User: How does a small binder deal with a surface that mixes charges of both signs, exposed aromatic rings and open backbone? That is the problem at this site on UPF0319 protein B6G00_00080, from Vibrionaceae.

Target: MKQLKWAGLALGVTLLSGVAQAATITSARGVEFLVIDGTEVKFDSWAPQQSVELSDGTHQLVMRYEGEVKRGSKDVVFTSRPYVFDFNVDGRDATIDIDTRLSAQSQASSYFASGPQWQAEFESGEVMPLNATELKGDGFAAYADMEALVADYNRANGIIFDQGESKNLNDVLVEVDEEGKASIKGDALSQLKLWYTKASDQERKSFRRWIIDQE

Starting minibinder: MTIKERARASIEQLRSKGYINLPQDDFDEFTEEFLDEIDDEYAGIEQNDLYQLILSREKWFRKKLRRRRRRQ

Backbone model:
Amino acid sequence: MKQLKWAGLALGVTLLSGVAQAATITSARGVEFLVIDGTEVKFDSWAPQQSVELSDGTHQLVMRYEGEVKRGSKDVVFTSRPYVFDFNVDGRDATIDIDTRLSAQSQASSYFASGPQWQAEFESGEVMPLNATELKGDGFAAYADMEALVADYNRANGIIFDQGESKNLNDVLVEVDEEGKASIKGDALSQLKLWYTKASDQERKSFRRWIIDQE
Amino acid sequence: MTIKERARASIEQLRSKGYINLPQDDFDEFTEEFLDEIDDEYAGIEQNDLYQLILSREKWFRKKLRRRRRRQ
């Protein structure tokens, strides 16, 4: 029987043996959590590193790099644009980082201009590359509201959150689970095609009739 | 418009929209520090990147203010 207990939602259900279907995910130095599963993350402003407890499953993370670097003899702060990626939590604690140590402003600018490589490092020392996408902001001060920025991205890319997991509707038209149940992935047209295929002959007939009335 | 003029206008816009909530003396200090950092190297910066840069620096400025108060 799969364990159906929620983890990390109540302090009284902490870290007892057999109930931990979650992991602690930590940001490396200079790495900042911004949005998790469509919700902005808020941390104590004094925390030098950020950690979150995430239940097992695929989560959407939005992160950026922000750290001190050298510009000539001066210390300045380098701030990247935000990056979005899926991260599968499987009970292992991990640290999210970039694959390079940045010490100079020109180095940092070049690194992010050429396409940074994001990664997760597990407690074992195993390193897994992450497939991250740069979020581009439109509209006034788009990077000031990261929750809205990623919501626009998710809408444009057909990403929804279902039962605490992120799903991308554009990547899979139909997915069959272990019980043989089909689920719909993809954009609106893909969803229409899928549901039409799943529908009974009578439902399809009714739908075709309905379409005619909409024109 | 120079990059410094553009940066000052951007800081004022962010304040007027409520993204920067510093007392006036601190706001003036922050503004001058940011303008001292900004030069022609940033001339091609996209506007939303400039807003992000300003807000990032304001966050670090607030950390500096907290450290200053603790030392006293």
């Amino acid at each position: 029987m799969k364990q159906l207990k929620w983890a990390g939602l109540a302090l009284g259900v902490t870290l007892l043996s057999g109930v931990a279907q979650a992991a602690t995910i930590t940001s490396a130095r200079g790495v900042e959590f911004l949005v998790i599963d469509g919700t902005e993350v808020k941390f104590d402003s004094w925390a030098p590193q950020q950690s979150v407890e995430l239940s097992d499953g695929t989560h959407q993370l939005v992160m950026r790099y922000e750290g001190e670097v050298k510009r000539g003899s001066k210390d300045v702060v380098f701030t990247s644009r935000p990056y979005v990626f899926d991260f599968n939590v499987d009970g292992r604690d991990a640290t999210i980082d970039i694959d390079t140590r940045l010490s100079a402003q020109s180095q940092a600018s070049s690194y992010f201009a050429s396409g940074p490589q994001w990664q997760a490092e597990f407690e074992s020392g195993e390193v897994m590359p992450l497939n991250a996408t740069e979020l581009k902001g439109d509209g006034f001060a788009a990077y000031a509201d990261m929750e809205a920025l990623v919501a626009d991205y998710n809408r444009a890319n057909g990403i929804i959150f279902d039962q605490g997991e992120s799903k991308n509707l554009n990547d899979v038209l139909v997915e069959v689970d272990e019980e043989g149940k089909a689920s719909i992935k993809g954009d609106a047209l893909s969803q229409l095609k899928l549901w039409y295929t799943k529908a009974s002959d009578q439902e399809r007939k009714s739908f075709r009739r309905w379409i005619i009335d909409q024109e | 418009m120079t990059i410094k003029e553009r940066a000052r206008a951007s800081i004022e816009q962010l304040r007027s929209k409520g993204y920067i909530n510093l007392p006036q003396d601190d706001f003036d200090e922050f503004t001058e520090e940011f303008l001292d950092e900004i030069d022609d190297e940033y001339a091609g910066i996209e506007q939303n990147d400039l807003y992000q840069l300003i807000l990032s620096r304001e966050k670090w400025f607030r950390k500096k203010l907290r450290r200053r108060r603790r030392r006293q």

Expert: It has to match several kinds of chemistry at once, here mainly through its third helix and the preceding loop. All structures and changes in binding are computed predictions, not measurements.

User: The starting design is the current lead. Trial 1 puts valine in place of its Asn48 and aspartate in place of Arg67. What happens?

Expert: The modelled interaction gets weaker. Asn48 hydrogen-bonds to the target backbone at Gly137, Gly139, Ala141 and Ala142, which valine's side chain cannot do. Arg67 only grazes target Trp46, so position 48 is the likelier cause, though neighbouring binder arginines also lose contacts.

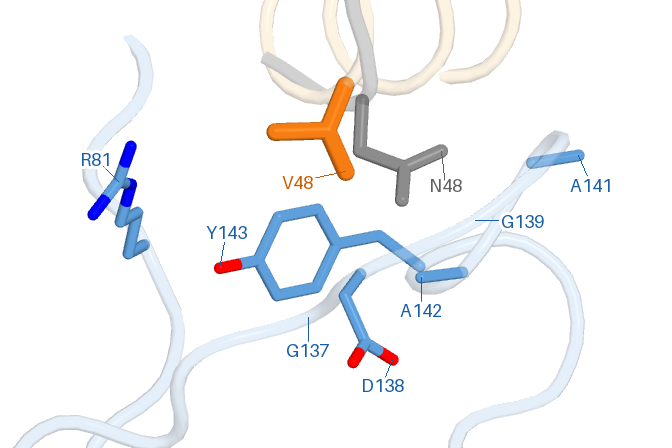
Valine (orange) in place of Asn48 (gray), with target residues including Gly137, Gly139 and Tyr143 in blue. Each close-up shows one of several predicted models, with close polar atoms joined by dashes; the description keeps to bonds found in a majority of the models.

User: What about trial 2, with asparagine in place of Asp39 and alanine in place of Arg70?

Expert: The modelled interaction holds steady. A salt bridge to target Arg71 and a contact with target Trp46 both disappear, suggesting that neither is essential.

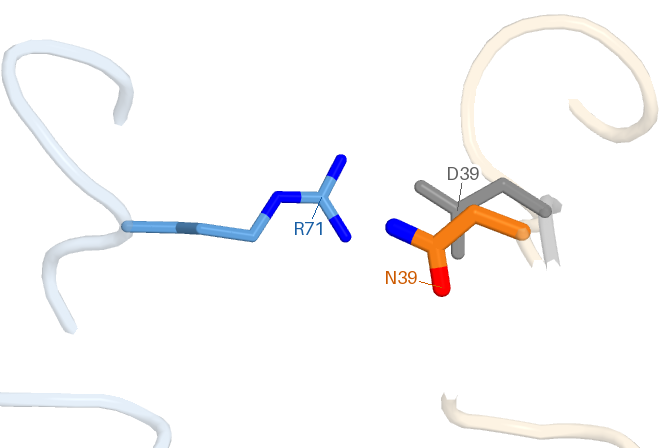
Asparagine in place of Asp39, beside target Arg71.

User: Trial 3 has histidine in place of Asp39 and leucine in place of Asp49.

Expert: This pair makes the modelled interaction much weaker. Histidine hydrogen-bonds to target Arg71 and leucine rests against target Arg81, but both salt bridges are gone, as is the one from binder Glu41. Losing several charge pairs together may be the problem.

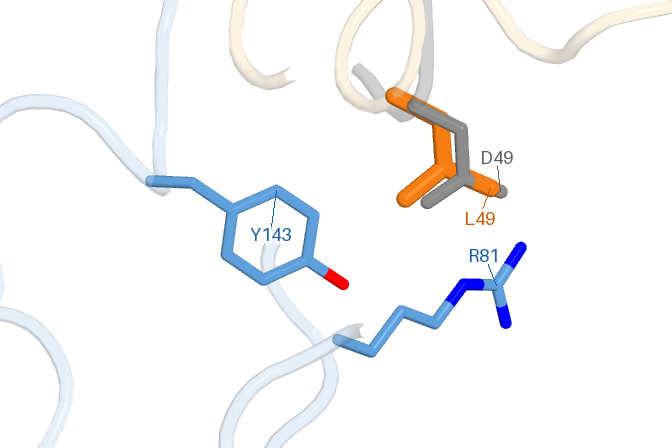
Leucine in place of Asp49, with target Arg81 and Tyr143.

User: And aspartate in place of Glu41, with alanine in place of Arg70, in trial 4?

Expert: Predicted binding is about the same. The shorter acid still reaches target Arg71, and Arg70's contact with target Trp46 again looks dispensable.

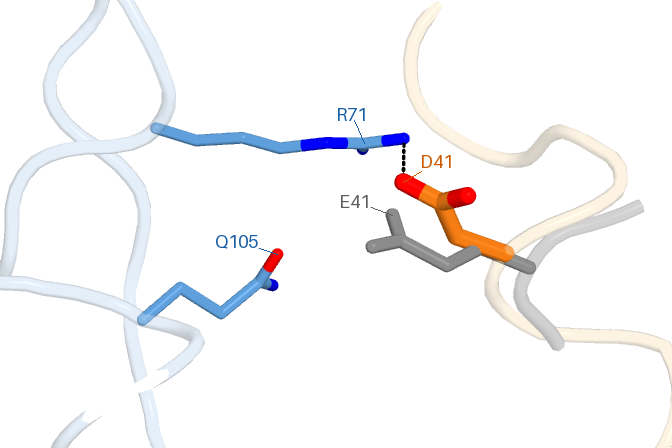
Aspartate in place of Glu41, with target Arg71 and Gln105.

User: Trial 5 makes one change, tyrosine in place of Glu46.

Expert: The modelled interaction weakens. Glutamate pairs with target Arg81, whereas the neutral ring hardly meets it. Binder Trp60 also loses contact with target Glu68, so charge may not be the whole explanation.

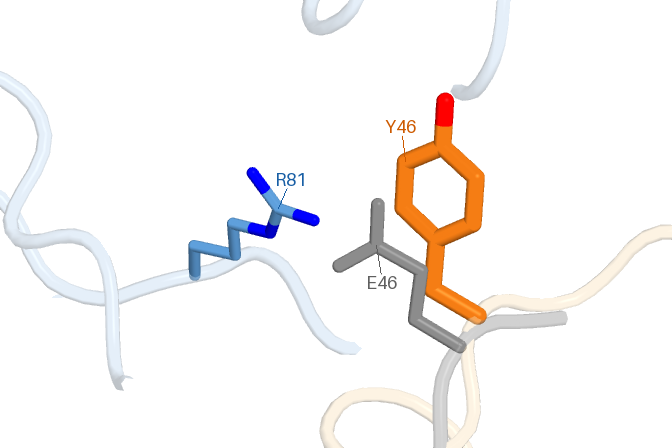
Tyrosine in place of Glu46, near target Arg81.

User: How does trial 6 fare, with phenylalanine in place of Gln13 and isoleucine in place of Tyr51?

Expert: The modelled interaction is far weaker. Both new side chains still touch target Phe140, but binder Lys17 and Tyr19 lose that ring, and binder Asn48 loses its bond to target Ala141. Fit around this loop seems to count for more than hydrophobicity.

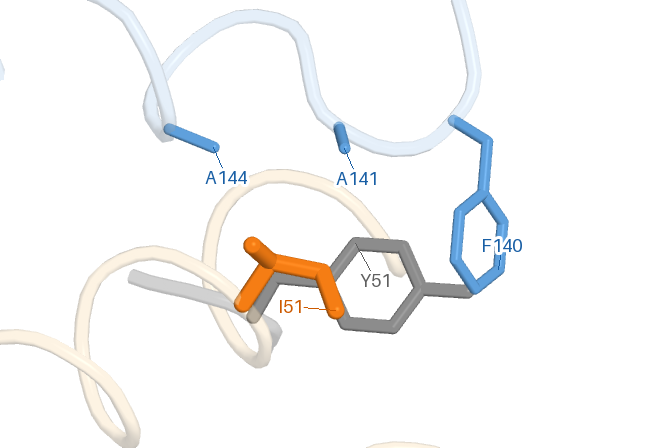
Isoleucine in place of Tyr51, with target Phe140, Ala141 and Ala144.

User: Trial 7 uses valine in place of Gln52 and arginine in place of Trp60.

Expert: The result is a much weaker modelled interaction, and the binder shifts on the target. Valine gives up glutamine's hydrogen bonds to target Arg64 and the Ser80 backbone. Arginine forms a salt bridge with target Glu66 but lacks tryptophan's contact with target Glu68. Either change could be responsible.

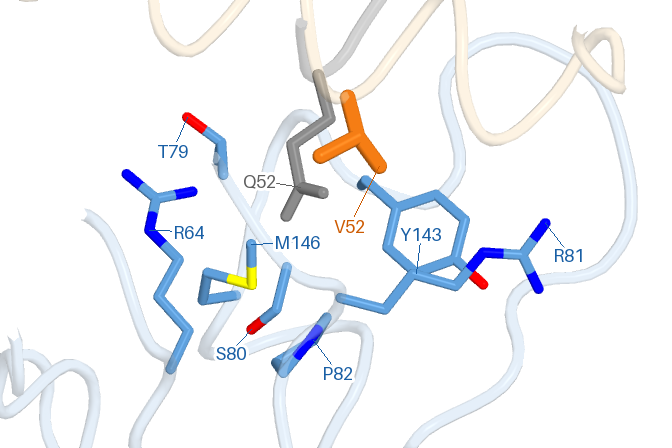
Valine in place of Gln52, with target Arg64, Thr79, Ser80 and Tyr143.

User: What of trial 8, glutamate in place of Asp39 and serine in place of Glu46?

Expert: Predicted binding falls sharply. The salt bridges from these positions to target Arg71 and Arg81 dwindle to glancing contacts. As in trial 3, loosening the hold on both arginines together may be what costs so much.

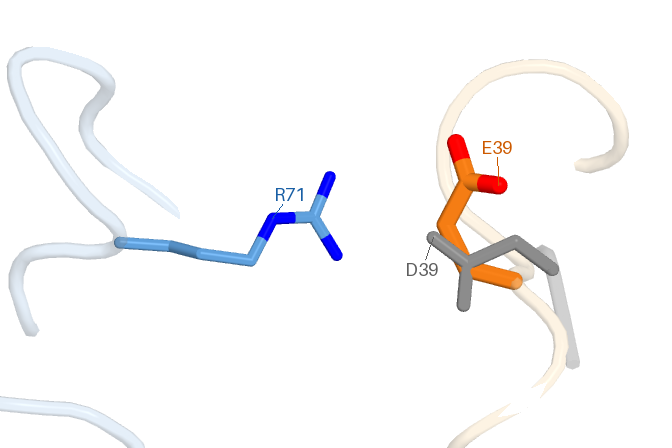
Glutamate in place of Asp39, beside target Arg71.

User: Trial 9 puts arginine in place of Leu55.

Expert: The modelled interaction is essentially unchanged. Arginine keeps leucine's contact with target Ala144 and adds a hydrogen bond to its backbone, with no evident benefit. The starting design remains the current lead.

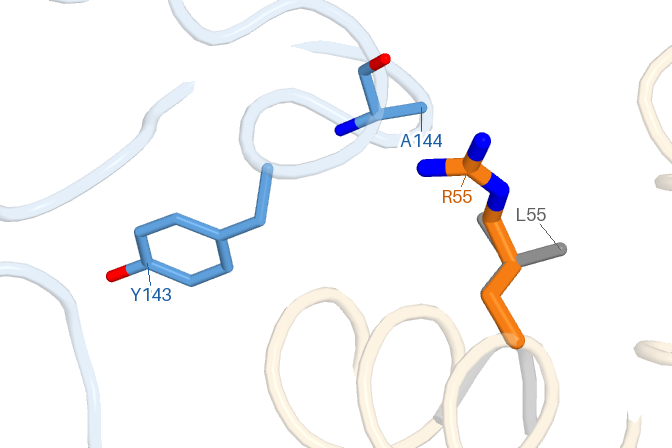
Arginine in place of Leu55, with target Tyr143 and Ala144.

User: Trial 10 combines glutamine in place of Leu53 with glutamate in place of Arg70.

Expert: The modelled interaction gets stronger, and both changes enter the current lead. Leucine has no lasting target contact, while glutamine's amide bonds to the backbone of target Thr79. Position 70 keeps only a faint touch on target Trp46. The new bond is a plausible cause, but it is not tested alone.

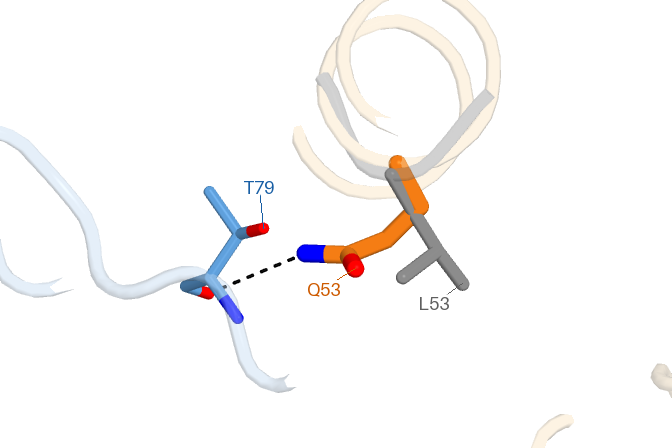
Glutamine in place of Leu53, beside target Thr79.

User: What follows from methionine in place of Asn48 and glutamine in place of Trp60, in trial 11?

Expert: The modelled interaction becomes far weaker than the current lead's. Methionine lies along the target's Gly137 to Gly139 loop without asparagine's hydrogen bonds. Glutamine keeps a bond to target Glu66 but loses the ring's packing against that residue, Glu68 and Val77. Both losses may contribute.

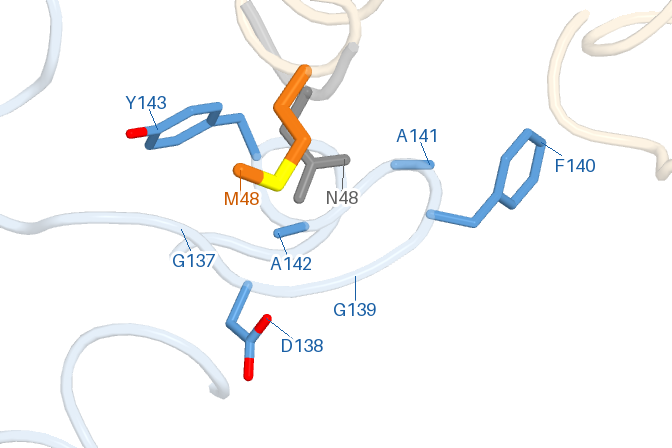
Methionine in place of Asn48, with target Gly137 through Tyr143.

User: Trial 12 has phenylalanine in place of Lys63 and lysine in place of Arg66.

Expert: That gives a weaker modelled interaction. Phenylalanine settles against target Ser45 and Trp46, which Lys63 only brushes, while position 66 trades target Trp46 for a backbone bond to target Asp44. Binder Ser56 loses its packing against target Thr79, but these mixed contacts do not clearly explain the decline.

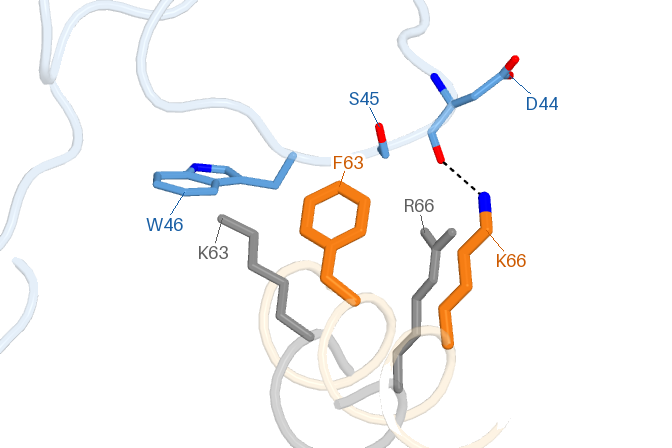
Phenylalanine in place of Lys63 and lysine in place of Arg66, with target Asp44, Ser45 and Trp46.

User: And methionine in place of Glu46, in trial 13?

Expert: The modelled interaction stays about level, although the salt bridge to target Arg81 goes. Losing that bridge therefore seems insufficient to explain the earlier tyrosine and serine results, though those come from a different lead.

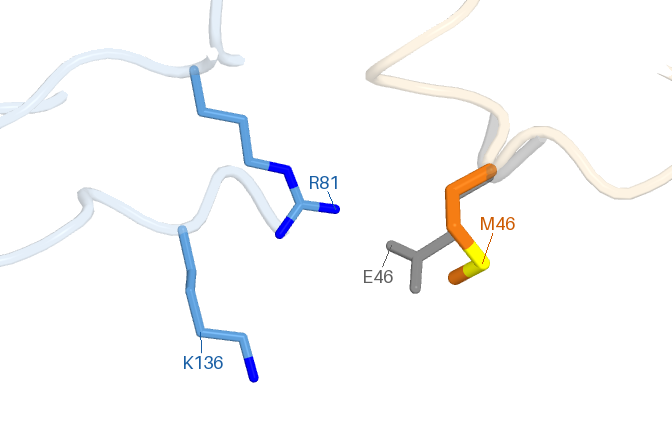
Methionine in place of Glu46, with target Arg81 and Lys136.

User: Trial 14 puts lysine in place of Trp60.

Expert: The modelled interaction gets weaker. Lysine still touches target Glu66 and Val77 but loses the hydrogen bond to Glu66 and the contact with target Glu68. Binder Lys59 also loses its salt bridge to target Glu66. Even beside two acids, a broad indole apparently serves better than another positive charge.

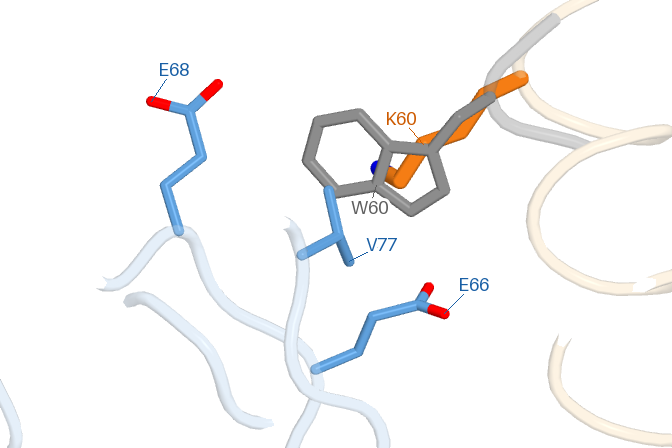
Lysine in place of Trp60, with target Glu66, Glu68 and Val77.

User: What does alanine in place of Arg67 do in trial 15?

Expert: It leaves predicted binding much as it is. Neither side chain holds a stable contact with the target, which supports suspecting position 48 in trial 1.

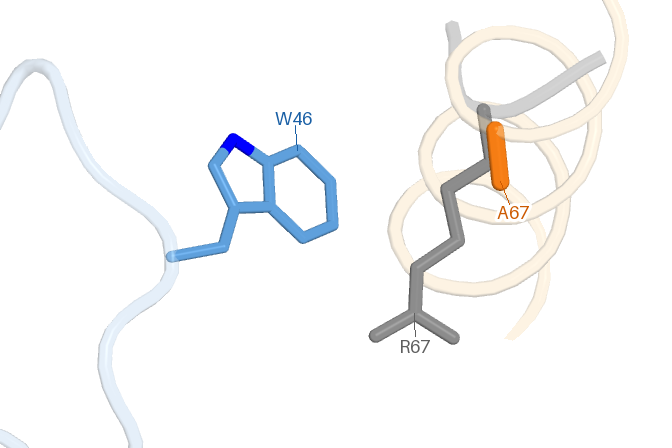
Alanine in place of Arg67, with target Trp46.

User: Trial 16 pairs glutamate in place of Gln13 with arginine in place of Lys63.

Expert: Together they strengthen the modelled interaction and join the current lead. Position 13 stays against target Phe140, while arginine makes fuller contact with target Trp46 than lysine does. Its flat guanidinium group may suit the ring, though the glutamate could also contribute.

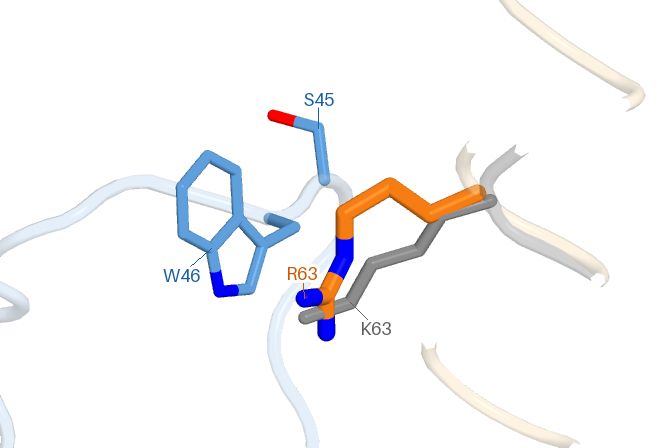
Arginine in place of Lys63, with target Ser45 and Trp46.

User: What about trial 17, tyrosine in place of Glu33?

Expert: The modelled interaction gets stronger, and the change is kept. Glutamate has no persistent target contact, and tyrosine only skims target Val77. Nearby, the backbone of binder Asp36 gains hydrogen bonds to target Arg71 and Lys74, and binder Glu37 bonds to the target's Val77 backbone. The benefit may be indirect, through the seating of the second helix, even as binder Asn48 and Gln52 shed some contacts.

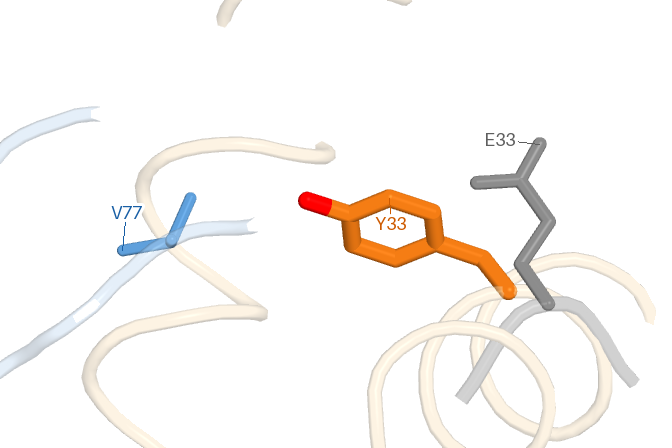
Tyrosine in place of Glu33, near target Val77.

User: Which design is best overall?

Expert: The one from trial 17, with a confidently predicted interface and a far stronger modelled interaction than the start. It carries forward Glu13, Tyr33, Gln53, Arg63 and Glu70.

Final design: MTIKERARASIEELRSKGYINLPQDDFDEFTEYFLDEIDDEYAGIEQNDLYQQILSREKWFRRKLRRRRERQ

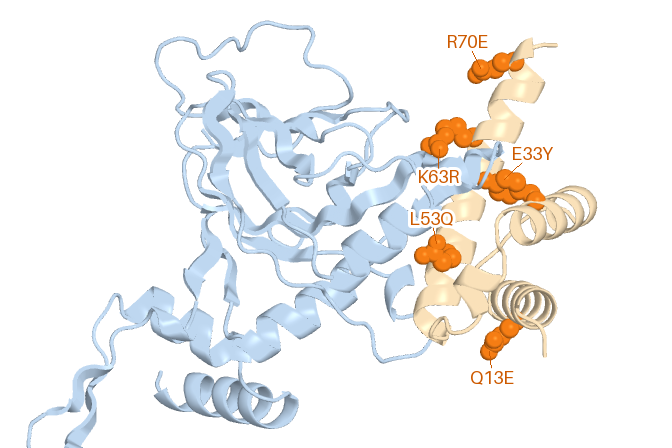
The final complex, with the target pale blue, the binder pale orange and side chains that differ from the start as orange spheres.

User: So what does this target want from a binder?

Expert: The predictions favor a third helix that offers amides to the target's backbone: Asn48 for the stretch from target Gly137 to Ala141, Gln52 for target Ser80 and Gln53 for target Thr79. They also favor broad, flat side chains, with Trp60 over target Glu66, Glu68 and Val77, Tyr51 against target Phe140, and Arg63 against target Trp46. Of these binder positions, only 60 is tested alone, so the other preferences are inferred from paired changes.

Acids at binder positions 39, 46 and 49 complement target Arg71 and Arg81. One salt bridge can sometimes be spared, but designs that lose bridges to both arginines fare much worse in the model. Tyrosine at binder position 33 is favored too, perhaps because it helps its neighbours reach the target strand, while positions 55, 67 and 70 tolerate some variation.

The predictions argue against swapping the amides at 48 and 52 for hydrophobic side chains, giving up the indole at 60, placing tyrosine at 46 or disturbing the cluster around target Phe140.